An arginine on one of the target's helices stands out at this site, offering a binder both a positive charge and a long stem to lean against. The target is an archaeal DUF424 family protein, and the starting design is an 85-residue minibinder.

Target sequence: MYVKFHIKGDRTVVAICDKDLIGKTLEDKKQCIEITERFYKGEKKTEKEVAVILQEATNINIIGKKSIALAIKQGVLDKEAVRKIKRIPHAQIYEGN

Starting binder: GPDDDAEFAFYQLIQKAQNGGDMSDAEIRELIEEIERMIRSSSADNREYLERLRKQLQKILARRAAGDDDDDDDDDDDDFDDDDD

Modelled complex:
């Protein structure tokens, strides 16, 4: 999985995605998501490392079957909050919401 | 600072645009206006991305105006793998 930290002062947005999604544009009739390197292609992290990040981060943009499954397993994301585009699951997670 | 605020706002606009299909027409139009304002103050790279986001949102509005009032068109067939078996 790729993890990219976007830091603004004291705040961080963490982009998490499955490796195989980088560079794809997912589009259906209602929406479009570009999986750009500038937003998503950070450091390659193990499942264990991503699990720690998921518990600590306050703002997460996450996409991909493996990444979403891990977030649900960690208890930081409810299945009902998962969205889909072209059968690819994605979500945005905000602490304190 | 202002550059930090602009960068964070840029990523928030990207995140909002990713959910454009769930927004009302009025909400989409307001998001397009925010994108246009940010284009004027953005770097060339950010501007290019923002222009693509704007075009995608305008495409959603155009499809709705073409008579998609119930939001579903299965006119294409099912090339999307809508079955997850």

All structures and outcomes here are computed, not measured, with binding changes reflecting how a model rates each predicted interface. Every trial mutates the parent, the best binder so far.

## Trial 1: positions 46 and 80

What do N46T in helix 3 and F80P in the tail do? Together they are predicted to improve binding. Threonine keeps asparagine's hydrogen bond to target R38, and binder Y49 gains one to target T36. Position 80 makes no lasting contact either way. Neither mutation can be credited alone, and both carry forward.

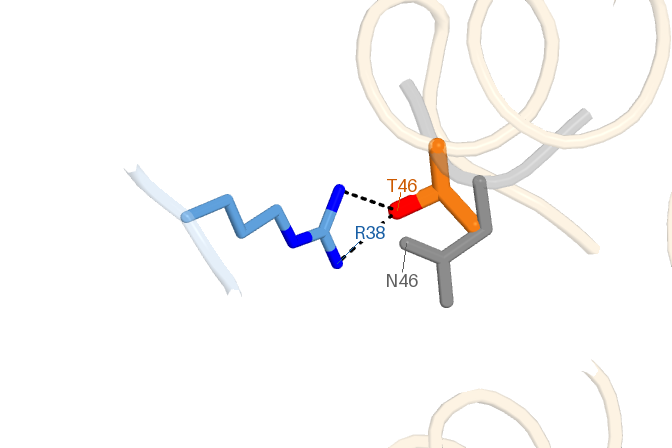
N46T beside target R38, with the old side chain gray, the new one orange and target residues blue. In every panel, a dashed line is a polar contact in that particular model; the discussion ignores those that don't recur across predictions.

## Trial 2: positions 15 and 75

How do Q15E in helix 1 and D75S in the tail fare? Predicted affinity falls sharply, and the parent stays. Binder Q15 lies against target V13 and hydrogen-bonds to Q92 through backbone, while position 75 has no stable partner. The variant cannot be placed reliably, perhaps because a charge is costly in this partly nonpolar spot.

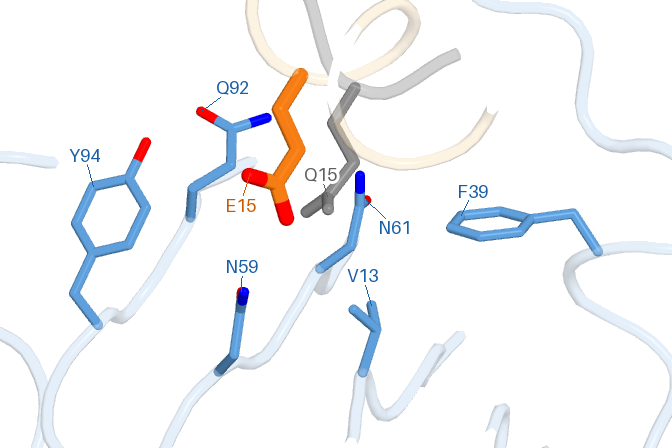
Q15E near target V13, F39, N61 and Q92.

## Trial 3: positions 15 and 18

What about Q15S and Q18T in helix 1? The pair is superior by the score and is kept. Serine trades contact with target V13 for F39, retains the backbone bond with Q92 and adds bonds to N61. Threonine keeps target I33 and N61 but gives up Y40 and Q92. Shorter polar side chains may let the helix settle closer.

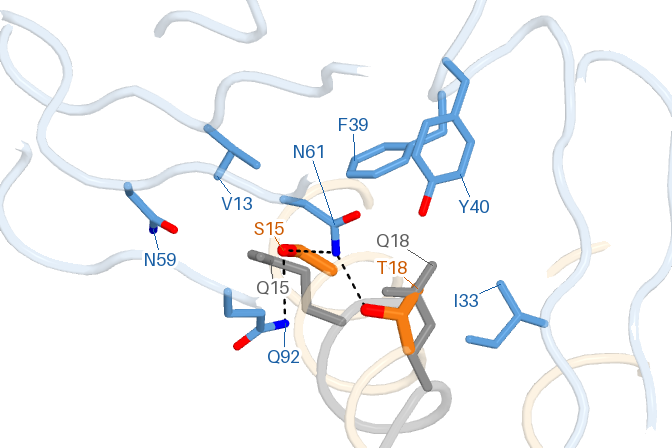
Q15S and Q18T among target V13, I33, F39, Y40, N61 and Q92.

## Trial 4: positions 7 and 52

Can the binder take E7W in helix 1 and R52H in helix 3? They are expected to hurt badly and are dropped. In the parent, E7 forms a salt bridge with target R38, and R52 with target E34. Tryptophan is uncharged and histidine mostly so, which may explain why no dependable complex emerges.

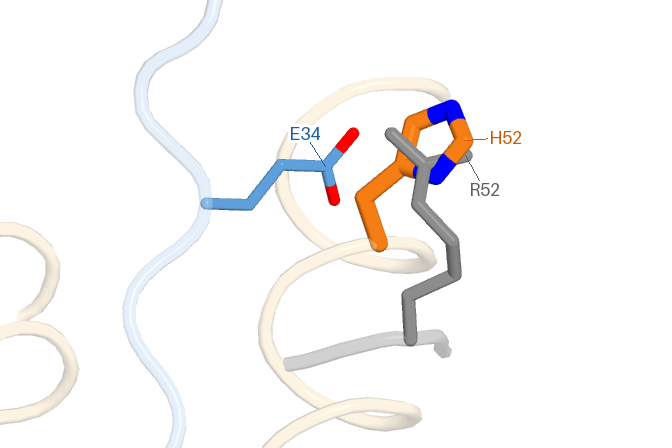
R52H beside target E34.

## Trial 5: positions 11 and 45

What follows from Y11R in helix 1 and D45K in helix 3? Binding is predicted to be greatly impaired, so the parent stands. The binder's Y11 ring rests on target H6 and F39, and its D45 grazes target R38. The variant's placement is uncertain, but losing a ring and adding positive charges near R38 are plausible costs.

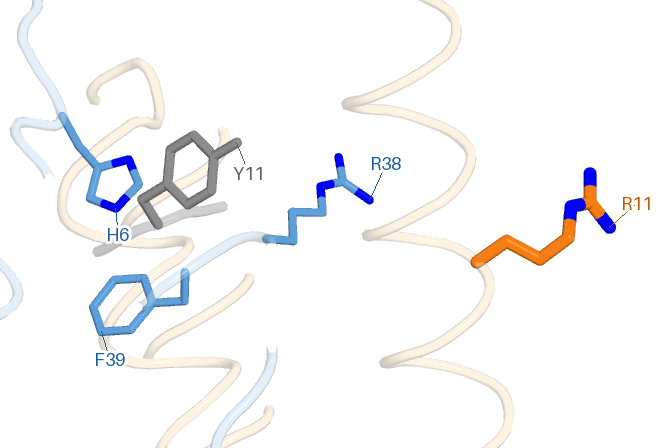
Y11R, laid onto the parent's pose, near target H6, R38 and F39.

## Trial 6: positions 5 and 22

What happens with D5E and D22E in helix 1? Predicted affinity rises, making this the new parent. Binder E5 pairs with target R11 but no longer K8. Binder E22 keeps the salt bridge to target R83 and adds one to K30, while binder T18 gains a backbone bond with target Q31. Glutamate's extra reach may suit these basic residues.

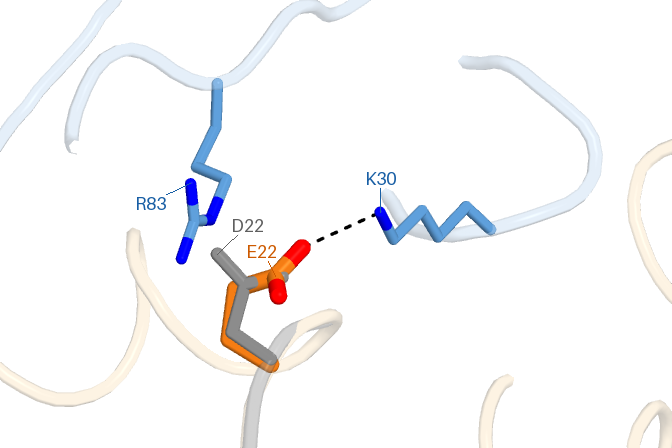
D22E with target K30 and R83.

## Trial 7: positions 4 and 49

How does the binder respond to D4N in helix 1 and Y49K in helix 3? The variant is far inferior by the score and is set aside. In the parent, D4 touches target K8, while Y49 hydrogen-bonds to target T36 and lies against T36 and R38. No clear binding mode survives, possibly because both mutations make the charge more positive beside basic target residues.

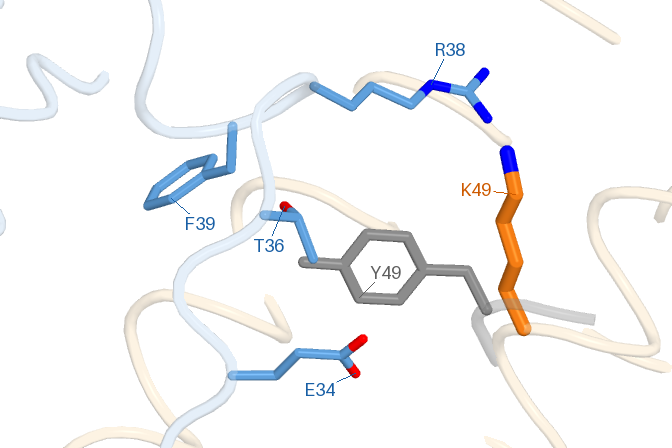
Y49K near target E34, T36, R38 and F39.

## Trial 8: positions 14 and 16

Where do I14M and K16S in helix 1 lead? Predicted affinity drops steeply, and neither is kept. Methionine retains contact with target F39 and extends to T36, while position 16 only brushes target Q92 before and after. Binder T18 and G21 lose their backbone bonds with target Q31, and binder E22 its bridge to K30. The longer side chain may displace the helix.

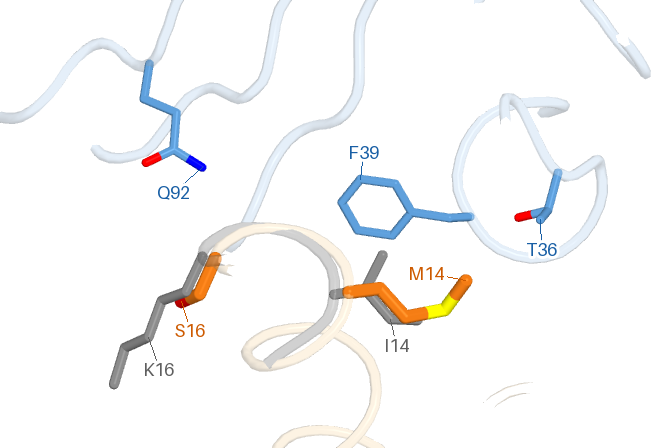
I14M and K16S with target T36, F39 and Q92.

## Trial 9: positions 45 and 52

What comes of D45W and R52K in helix 3? They are predicted to impair binding severely, leaving the parent in place. Lysine preserves the salt bridge to target E34. Tryptophan presses against target R38, which aspartate only skimmed, and R38 loses its contacts with binder E7 and Y49. The bulky ring may crowd out these partners.

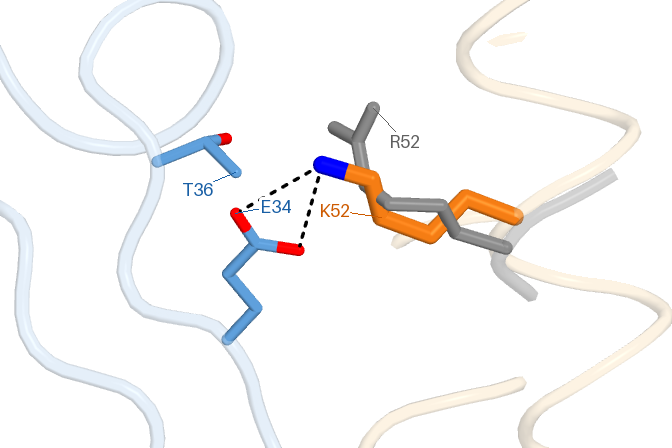
R52K near target E34 and T36.

## Trial 10: positions 8 and 45

And F8Y in helix 1 with D45F in helix 3? This pair is expected to hurt considerably and is discarded. Binder F8 nestles among target H6, I7, K8, R11, T12 and V13, and tyrosine keeps all but I7. The new ring at 45 meets target R38, which again parts from binder Y49. Either the added hydroxyl or crowding at R38 could be responsible.

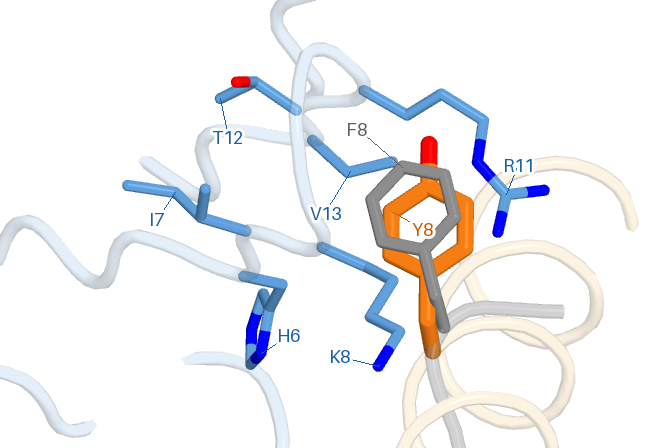
F8Y against target H6, I7, K8, R11, T12 and V13.

## Trial 11: positions 20 and 49

What is the effect of G20E in helix 1 and Y49L in helix 3? The result is much inferior by the score, so the parent remains. Glutamate adds contact with target Q31 and a bond to the C32 backbone, yet binder T18 and G21 lose their bonds with Q31. Leucine still touches target R38 but leaves T36. The new contacts apparently fail to repay these losses.

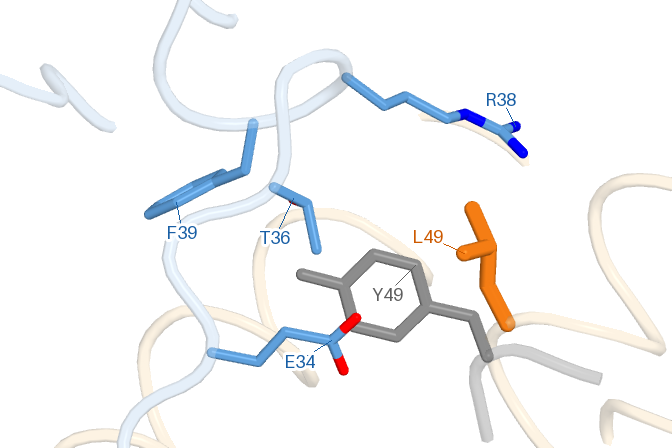
Y49L near target E34, T36, R38 and F39.

## Trial 12: positions 5 and 49

How about the reversion E5D in helix 1 with Y49F in helix 3? Predicted affinity falls a long way, and both are dropped. Aspartate pairs with target K8 instead of R11. Phenylalanine touches target E34 and T36 but leaves R38 and cannot hydrogen-bond to T36. Every replacement tried for binder Y49 lacks its hydroxyl, suggesting that it matters, though none is tested alone.

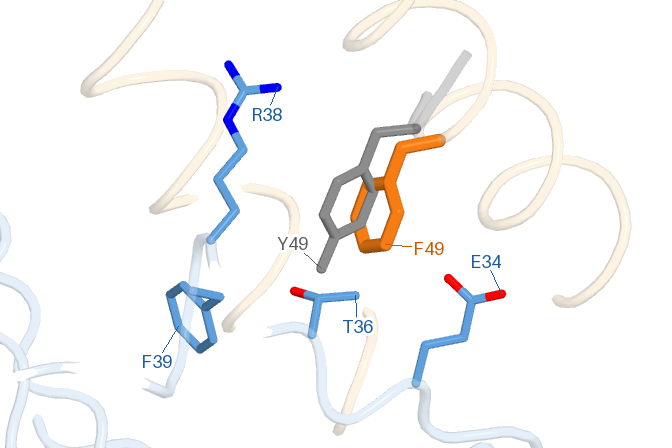
Y49F near target E34, T36, R38 and F39.

## Trial 13: positions 14 and 63

What do I14E in helix 1 and R63K in helix 3 bring? They are predicted to impair binding and are not adopted. Glutamate stays against target F39 and hydrogen-bonds to T36, which loses binder Y49. Lysine keeps arginine's links to target E27 and the D28 backbone, and touches more of that loop, but drops the K29 backbone bond. Glutamate may be competing with the tyrosine for T36.

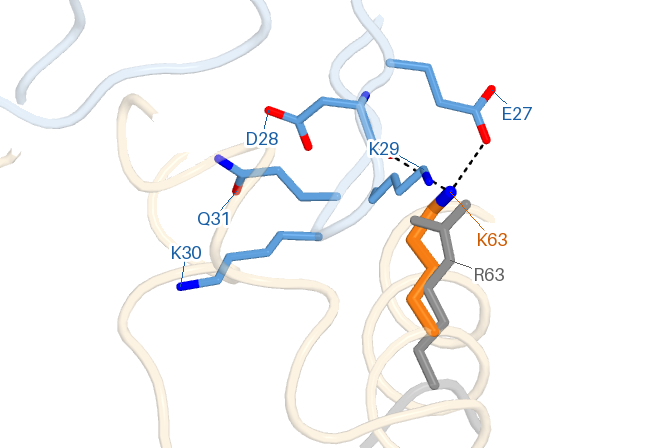
R63K beside target E27, D28, K29, K30 and Q31.

## Trial 14: positions 14 and 19

How do I14V and N19M in helix 1 compare? They are expected to help, and both join the parent. Valine contacts target F39 as isoleucine did, and methionine replaces asparagine against target Q92. Binder Y11 gains contact with target R38. A compact residue at 14 may fit more easily, but such similar contacts do little to explain the gain.

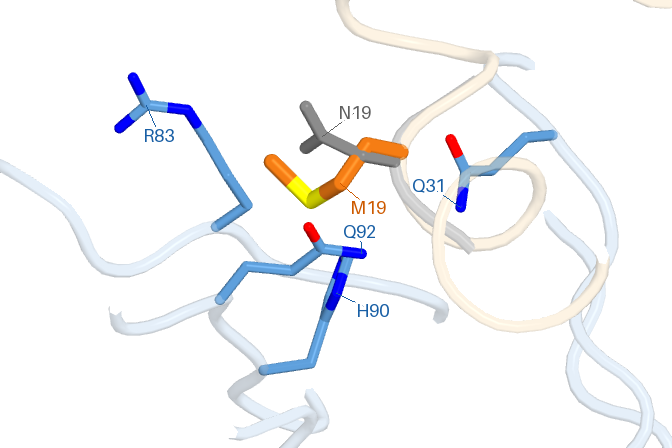
N19M near target Q31, R83, H90 and Q92.

## Trial 15: positions 11 and 15

What results from Y11F and S15P in helix 1? Predicted affinity falls markedly, and the parent is retained. Phenylalanine keeps tyrosine's contacts with target H6, R38 and F39. Proline touches target N61 and Q92 but loses serine's hydrogen bonds to them, and binder Y49 loses its bond to target T36. Proline, which also tends to kink helices, seems the likelier cause.

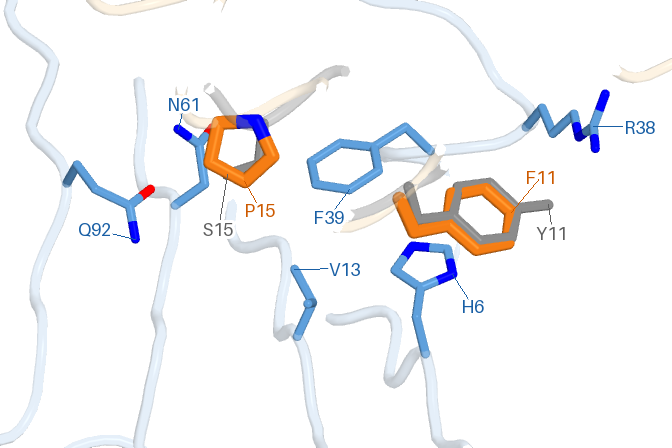
Y11F and S15P among target H6, R38, F39, N61 and Q92.

## Trial 16: positions 1 and 82

What changes with G1S at the N-terminus and D82L in the tail? Predicted binding is essentially unchanged, and the parent stays. Serine just brushes target K8, and position 82 remains without a regular partner. Binder R63 loses its bonds to target E27 and D28 at no evident cost.

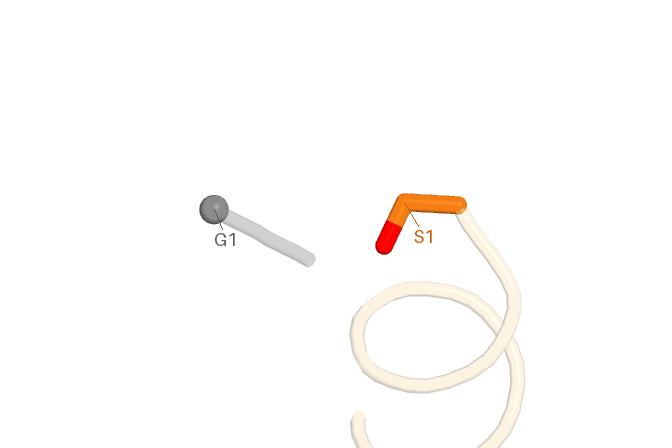
G1S, with the old binder laid onto the new pose and no target residue close enough to draw.

## What the target wants

The best design comes from trial 14 and carries D5E, I14V, Q15S, Q18T, N19M, D22E, N46T and F80P. It is far superior to the start by the score, with a confidently modelled interface.

Final binder: GPDDEAEFAFYQLVSKATMGGEMSDAEIRELIEEIERMIRSSSADTREYLERLRKQLQKILARRAAGDDDDDDDDDDDDPDDDDD

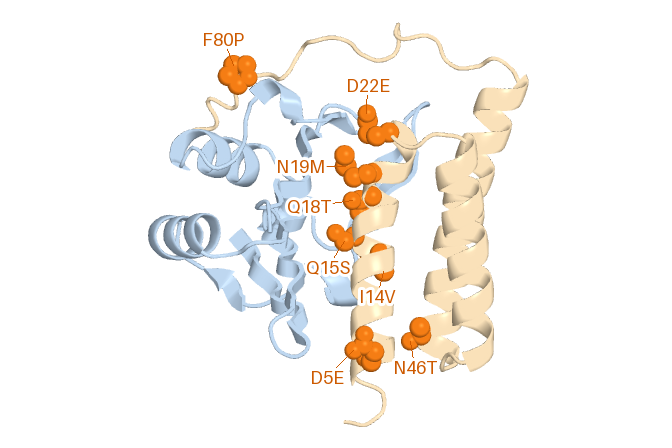
The final complex, with the target pale blue, the binder pale orange and side chains that differ from the start as orange spheres.

Because mutations come in pairs, lessons about single positions are inferences. On helix 1, the predictions favor phenylalanine at 8 against the target's H6–V13 stretch, tyrosine at 11 and a compact hydrophobe at 14 against target F39, and methionine at 19 against target Q92. Short hydroxyl side chains at 15 and 18 suit target N61. Glutamates at 5, 7 and 22 meet target R11, R38 and the K30/R83 pair, respectively.

On helix 3, they favor threonine at 46 for target R38, tyrosine at 49 for target T36, and positive residues at 52, 59 and 63 for target E34 and E27. They disfavor added positive charge or bulky rings near target R38, long side chains at binder position 14, glutamate or proline at 15, and changes that cost the binder its backbone bonds with target Q31.